# A nanobody against TonB, round by round

The target is the energy transducer TonB from Desulfonema ishimotonii, possibly just one domain of it: MVEAPPSPLESIPSEFGVGDVDQVPEIVKKVEPMYPYRARRRNIHGEVVVRFLVSAAGHVERPSIVEARPGGVFEKSVLQAVRRWRFKPGYFKGKPVPTWVVLPIRFNLNG

The starting binder is a nanobody of 113 residues: QVQLVESGGGLVQPGRSLRLSCAASGYLLGLFDNAWYRQAPGKQRELVASISWNGGTDYADSVKGRFTISRDNGKNTVYLQMNSLKPEDTAVYYCNVEGFDYWGQGTQVTVSS

The two are predicted to dock like this:
Amino acid sequence: MVEAPPSPLESIPSEFGVGDVDQVPEIVKKVEPMYPYRARRRNIHGEVVVRFLVSAAGHVERPSIVEARPGGVFEKSVLQAVRRWRFKPGYFKGKPVPTWVVLPIRFNLNG
Amino acid sequence: QVQLVESGGGLVQPGRSLRLSCAASGYLLGLFDNAWYRQAPGKQRELVASISWNGGTDYADSVKGRFTISRDNGKNTVYLQMNSLKPEDTAVYYCNVEGFDYWGQGTQVTVSS
Repeated sequence: MVEAPPSPLESIPSEFGVGDVDQVPEIVKKVEPMYPYRARRRNIHGEVVVRFLVSAAGHVERPSIVEARPGGVFEKSVLQAVRRWRFKPGYFKGKPVPTWVVLPIRFNLNG
Repeated sequence: QVQLVESGGGLVQPGRSLRLSCAASGYLLGLFDNAWYRQAPGKQRELVASISWNGGTDYADSVKGRFTISRDNGKNTVYLQMNSLKPEDTAVYYCNVEGFDYWGQGTQVTVSS
């Protein structure tokens, strides 16, 4: 879980965490990550935790990998997919605000 | 870090209604398919209702027409409206993020006269 950055005291961040907003971002367009061919062939399953900023316009910015299990297998697929996602933005006091999102993405061939 | 908290259960008479809530921290429930499951003592956990990330719903035959799953994506909460409750609905109800082993502690629903 990524919390809002520590306040540098006296400054209000222009970016929010999901716990800081009145309404969280809501997915509008979701693209499934591709299962990497080599992982599918070897029956490798896994999970990637990704973070990204949902802009006030609802676009994904600055995606990055927080954790990957296993490493080196699913990260690129996750990043390629989330960049194509679209959201209704988060809101604070009725205004759309940039909101950081952290989520796991599971890769499992049995389902 | 990831917590799902069910609430709204209780002891009610047959024919009454309850509304269950599942609040999440750490995850945006609307990015996932969500489901309610239930487990009566000595029985396997069974799917009750599901809602896809894009809003499609599905129900177990035993609850169709009586239960309604819904989600408020802005409030990051999933609901189960349970009408016309029957003794056979007695169980612990759990919310779940489909495809993940993330479960809440459950909320007890007891329907008896």

## The site

The binder lies against a largely hydrophobic patch built from the target's strands and nearby loops. In CDR1, L28 rests on the target's V24, P25 and V101, L31 on its I27, W85, F87 and L103, and F32 on its L103 and P104. The binder's Y27, F100 and Y102 also meet P104, while W53 in CDR2 covers the target's I27 and K30. Framework residues N73, G74 and N76 line the target's V24 and E26.

Numbering runs sequentially along each chain, without an antibody scheme. All structures and binding effects here come from computer prediction, not from laboratory measurement. Each round is compared with the parent sequence, meaning the best design so far.

## Contacts of CDR1 and CDR3

Can anyone tell me whether L31F weakens or strengthens the binder's grip? It strengthens the predicted grip greatly, and this becomes the parent sequence. Like leucine, phenylalanine touches the target's I27, W85 and L103 and makes a backbone hydrogen bond to K30. It gives up F87 but adds packing against K30 and I105, while the binder's L28 now reaches L103. The broad ring probably fills this hydrophobic hollow more completely.

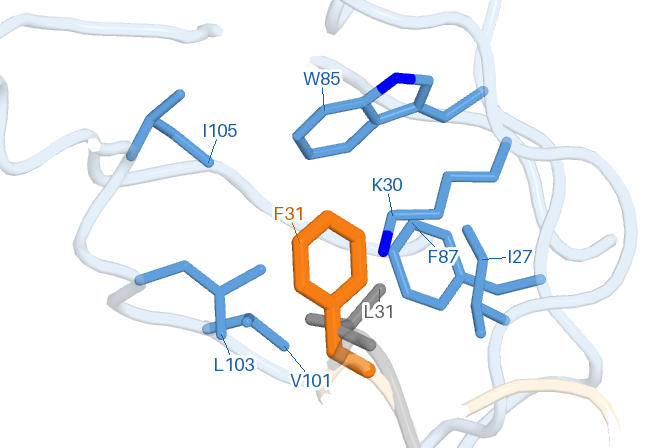
L31F among the target's I27, K30, W85, L103 and I105, with the old side chain gray, the new one orange and target residues blue. Throughout, dashed lines are the polar contacts of just the one model drawn; the discussion ignores those that don't recur across predictions.

Does Y102W leave binding intact? Yes, predicted binding is essentially untouched, and the parent sequence stays. Tyrosine only grazes the target's E47 and P104, whereas tryptophan settles against P104. Extra ring area here seems to buy little.

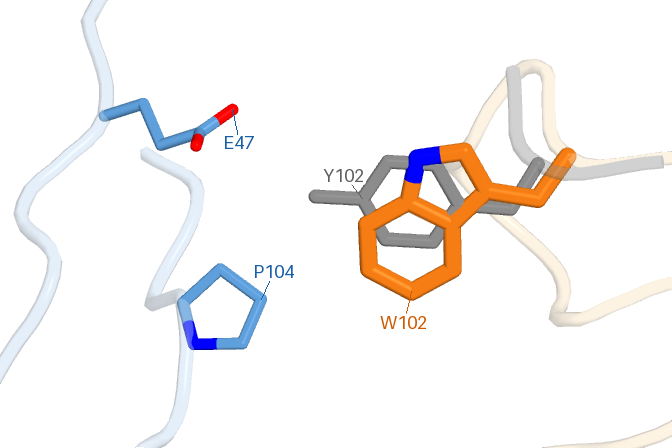
Y102W beside the target's E47 and P104.

Does G30L/F100L bring about stronger binding than the parent sequence has? No, predicted binding weakens sharply, and no reliable pose emerges. The binder's G30 lies just beside the target's I27, and F100 rests on its P104 and R106. Crowding at the glycine or loss of the flat ring could each be responsible.

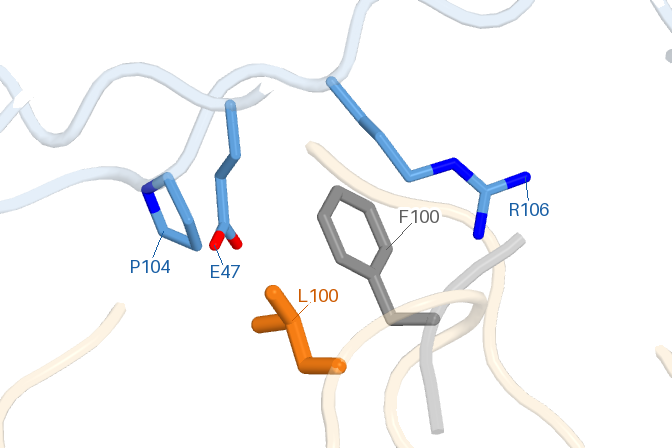
F100L with the target's E47, P104 and R106.

## CDR1 from position 27 to position 30

Which way does Y27F/L28F move the grip? The predicted grip is much weaker, with no dependable placement of the binder. In the parent sequence, Y27 only brushes the target's V102, but L28 nestles among V24, P25, V101 and L103. A rigid ring may not fit that space, though the two replacements cannot be separated.

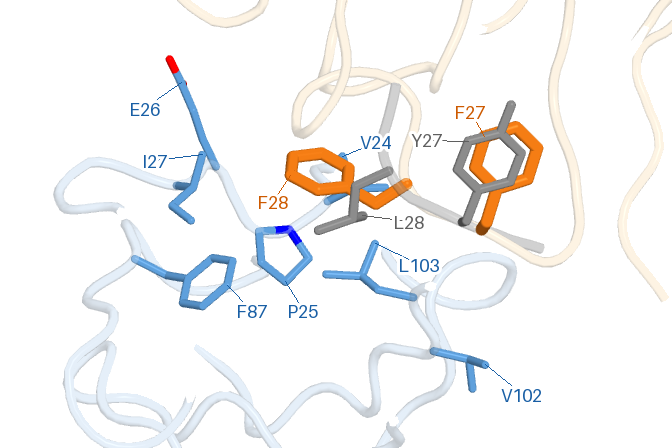
Y27F/L28F near the target's V24, P25, V102 and L103.

Does binding survive L28S? No, it is predicted to suffer badly, and the binder again finds no clear pose. Serine is small and polar, so it presumably leaves bare the target's V24, P25, V101 and L103, which leucine covers.

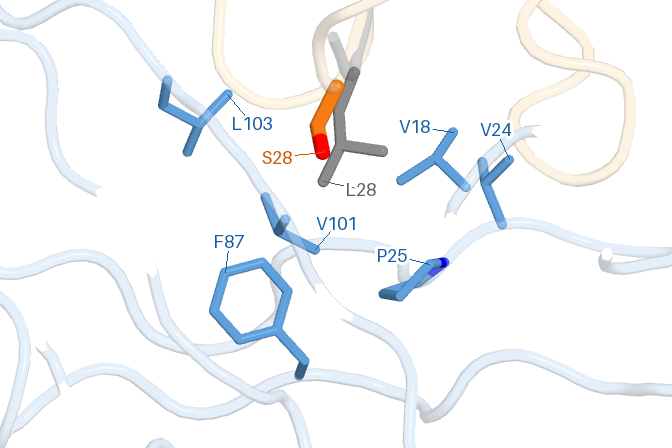
L28S, laid onto the parent's pose, with the target's V24, P25, V101 and L103.

Does Y27S/G30H improve on the parent sequence? No, modelled binding weakens. Both positions go from glancing contact to hydrogen bonding, S27 with the backbone of the target's V102 and H30 with that of I27. However, the binder's L28 loses the target's L103, and F31 loses I105 and its bond to K30. New packing elsewhere, including F31 on the target's F87, apparently fails to compensate.

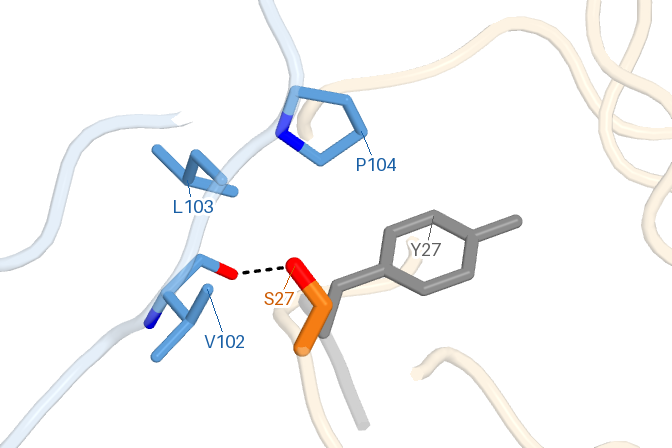
Y27S beside the target's V102, L103 and P104.

Would you expect Y27K/L28F to loosen or tighten the grip? It loosens the computed grip severely, leaving no trustworthy pose. Lysine puts a charge near the target's V102, and phenylalanine again replaces the well-seated leucine. Two large losses now share L28F, which makes it the likelier cause without proving it.

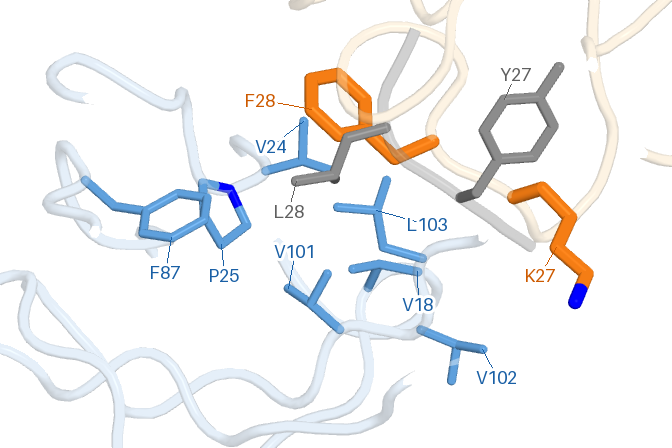
Y27K/L28F near the target's V24, P25, V101, V102 and L103.

Does G30H alone leave binding intact? No, it greatly impairs predicted binding. Histidine leans on the target's E26 and bonds to the backbone of I27, which glycine hardly reaches. Meanwhile the binder's L28, F31 and W53 lose the target's L103, I105 and I27, respectively. A side chain here seems to push its neighbours out of place, and the milder loss with Y27S/G30H suggests that serine offsets some of the harm.

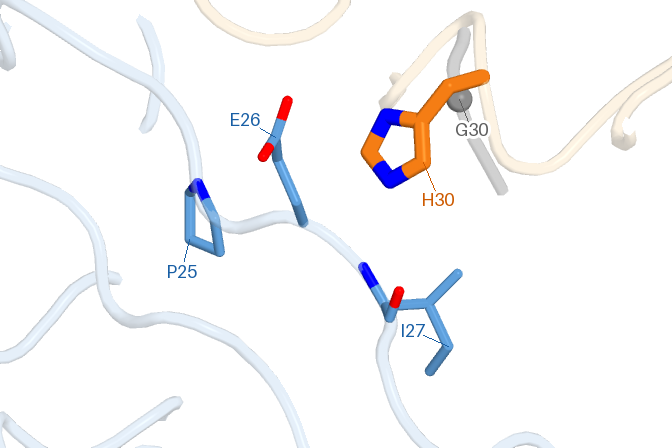
G30H beside the target's P25, E26 and I27.

## Positions 31 and 32 and the surrounding loops

Does F31P/G99A give stronger binding? No, the prediction is weaker binding. Proline keeps the backbone bond to the target's K30 but packs against L103 alone, and the binder's W53 slips off the target's I27. Alanine also loses the backbone bond that G99 makes to the target's R106. Either replacement could contribute.

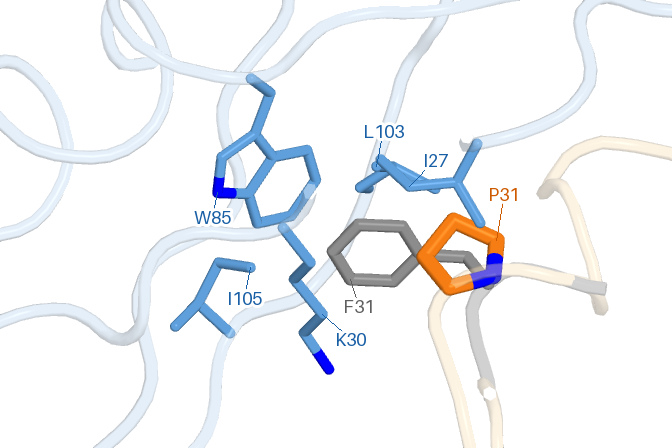
F31P among the target's I27, K30, W85, L103 and I105.

Who can say whether F32W weakens or strengthens the grip? It weakens it in the model. Tryptophan trades phenylalanine's contacts with the target's L103 and P104 for one with I105, while the binder's L28 loses L103 and F31 loses I105. The double ring may be too bulky to share this surface.

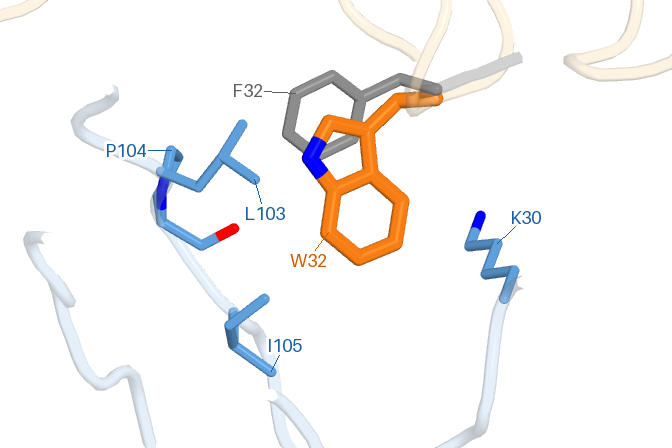
F32W with the target's K30, L103, P104 and I105.

Does binding hold up under F31W/Y102V? No, computed binding falls steeply. Tryptophan keeps all of phenylalanine's partners, and valine merely gives up tyrosine's light touch on the target's E47 and P104. The contacts do not explain so large a loss, and neither replacement is tested alone.

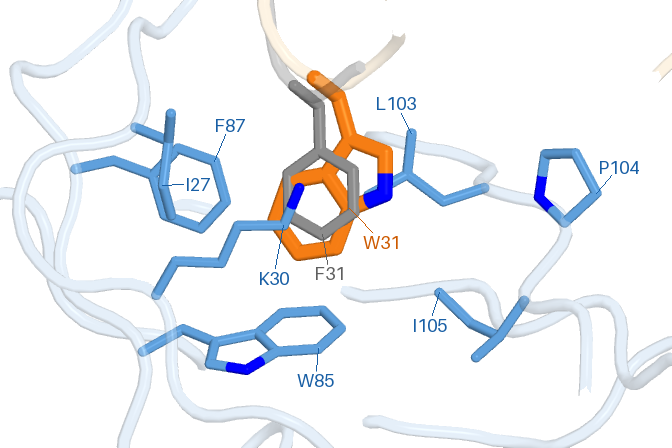
F31W among the target's I27, K30, W85, L103 and I105.

Does F31H bind more strongly than the parent sequence? No, it is predicted to bind far more weakly, with no settled pose. Histidine retains a flat ring, but its polar nitrogens probably fare poorly among the target's I27, W85, L103 and I105.

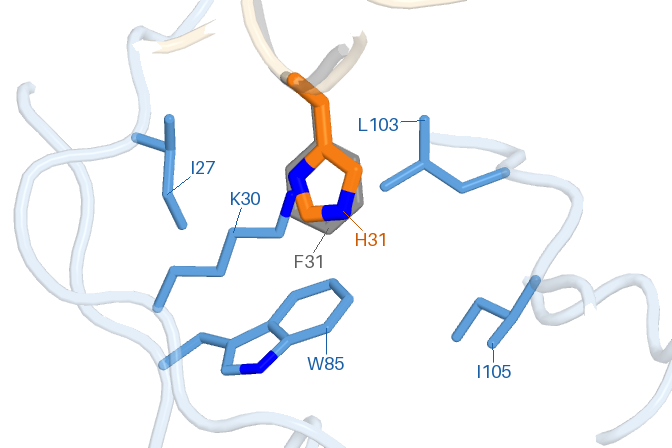
F31H among the target's I27, K30, W85, L103 and I105.

Does F31L/F32Y slacken or firm up the grip? It slackens the predicted grip. Restoring leucine loses the target's I105, and the binder's L28 again misses L103. Tyrosine also leaves L103 but hydrogen-bonds to the backbone of the target's P104. Since F31L undoes a large gain, it could account for the loss by itself.

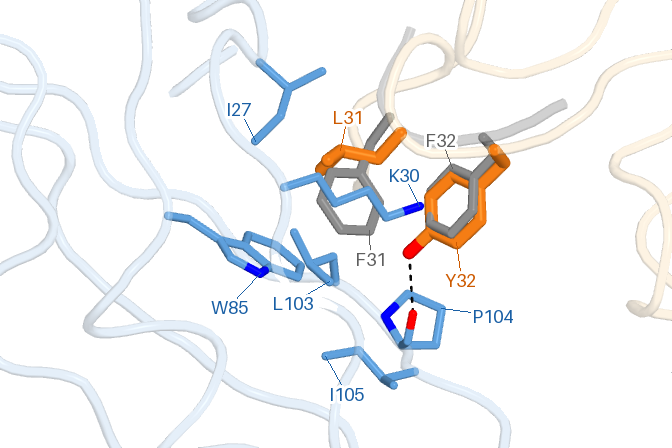
F31L/F32Y with the target's I27, W85, L103, P104 and I105.

Does L28M/W53D leave binding unharmed? No, modelled binding is heavily impaired, and the pose becomes uncertain. Methionine exchanges the branched leucine for a flexible chain, and aspartate removes the ring covering the target's I27 and K30. Any attraction to that lysine is apparently insufficient, but we cannot apportion the damage.

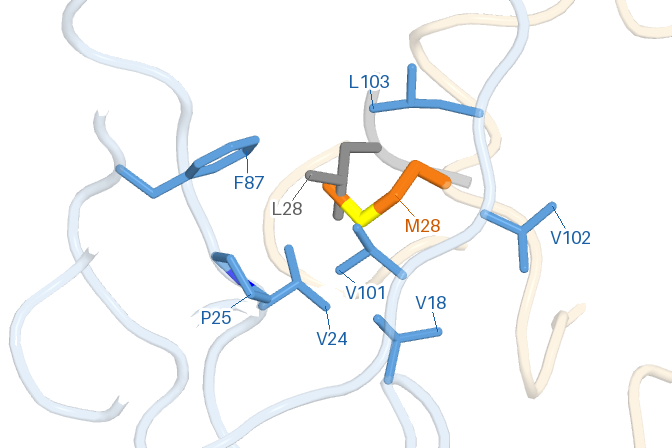
L28M near the target's V24, P25, V101 and L103.

Does F31D/Y102W bring about stronger binding? No, expected binding drops drastically, and no convincing pose is found. Y102W alone makes little difference, which points to the aspartate. It would put a charge into the hydrophobic hollow that phenylalanine fills, where shedding water is costly.

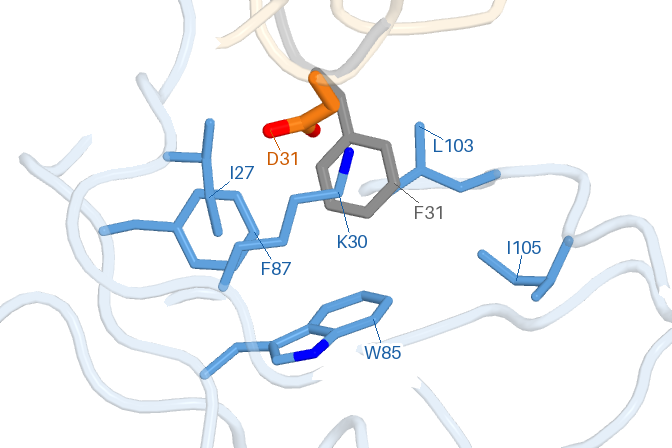
F31D, laid onto the parent's pose, with the target's I27, K30, W85, L103 and I105.

What do you think F31M does to the grip? It weakens it, according to the prediction. Methionine keeps most of the ring's partners but, like leucine, touches the target's F87 instead of I105. The binder's F100 picks up the target's E47 without making good the loss. Hydrophobic character helps at position 31, it seems, but shape matters too.

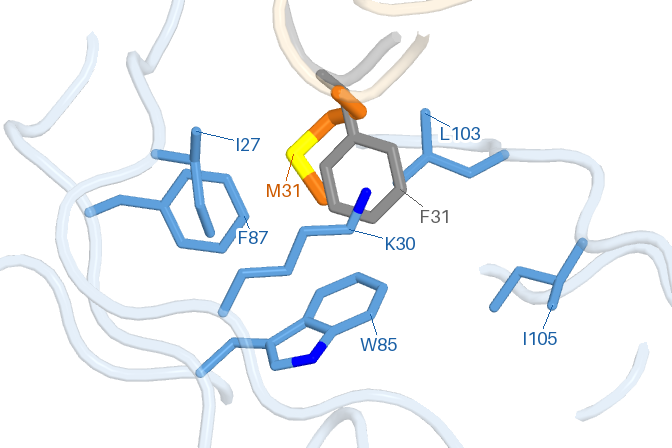
F31M among the target's I27, W85, F87, L103 and I105.

Is binding preserved with F31L/E98P? No, predicted binding is impaired. Leucine regains the target's F87 but no longer packs against K30 or I105, and the binder's L28 loses L103. Neither glutamate nor proline at position 98 touches the target steadily, so the missing ring is the simplest explanation.

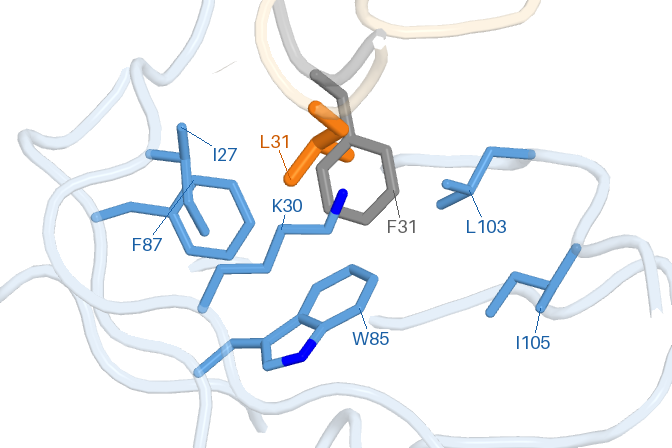
F31L among the target's I27, K30, W85, F87 and L103.

## CDR3 and the strand from P104 to R106

Does G99Q outdo the parent sequence? No, predicted binding roughly matches it, and glycine stays. Both residues bond to the target's R106 through their own backbone, so the added side chain appears to contribute little.

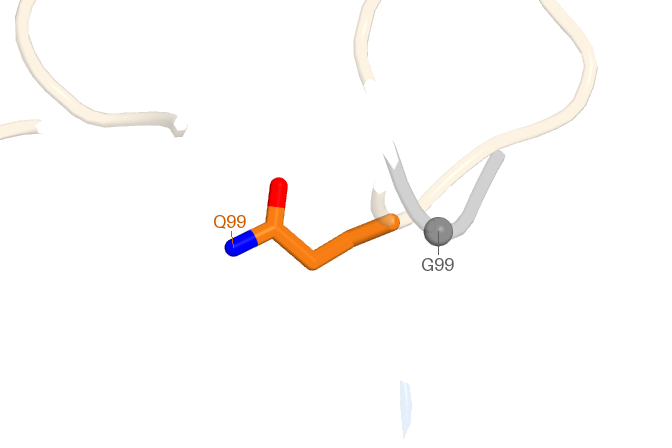
G99Q, with no target residue close enough to be drawn.

Can you tell me whether F32Y/F100Y weakens or strengthens the grip? It strengthens the predicted grip, and both replacements join the parent sequence. Y32 still rests on the target's L103 and P104 and adds a hydrogen bond to the P104 backbone. Y100 still rests on P104 and R106 and now bonds to the backbone of both. The hydroxyls plausibly satisfy exposed backbone groups at no cost in packing, though neither tyrosine can claim the gain alone.

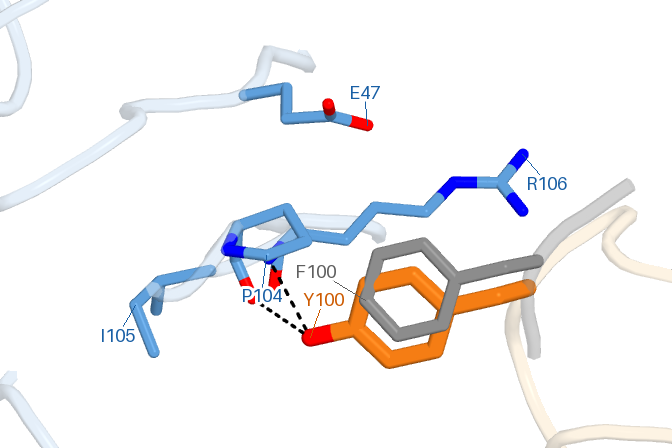
F100Y with the target's E47, P104, I105 and R106.

## What this target wants

The best design overall carries L31F/F32Y/F100Y: QVQLVESGGGLVQPGRSLRLSCAASGYLLGFYDNAWYRQAPGKQRELVASISWNGGTDYADSVKGRFTISRDNGKNTVYLQMNSLKPEDTAVYYCNVEGYDYWGQGTQVTVSS

It is predicted to bind far better than the starting nanobody, although confidence in its modelled interface is only moderate.

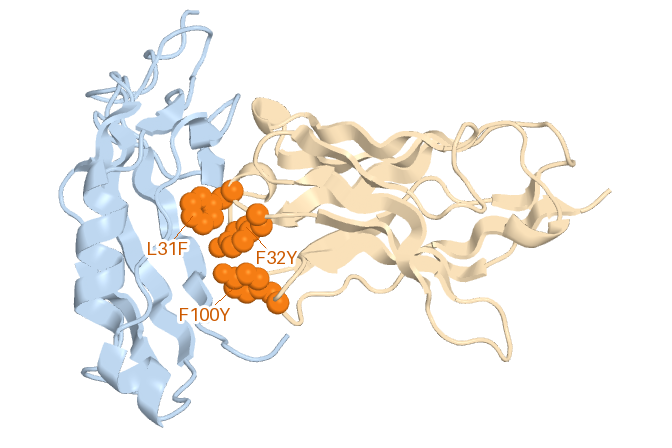
The whole complex, with the target pale blue, the binder pale orange and the side chains that differ from the start as orange spheres.

The predictions favor a hydrophobic centre. Binder position 31 does best with phenylalanine, spanning the target's I27, W85, L103 and I105, and position 28 with leucine, against V24, P25, V101 and L103. At binder positions 32 and 100, they favor a pair of tyrosines that both pack on the target's P104 and hydrogen-bond to that strand. W53 and the framework contacts with the target's V24 and E26 remain part of the interface, although their individual worth is untested. Positions 99 and 102 accept glutamine and tryptophan, respectively, without benefit.

The predictions argue against polar side chains at binder positions 28 and 31, tryptophan at 32, and bulk in place of G30. On this surface, new hydrogen bonds appear to pay only when the hydrophobic packing stays in place.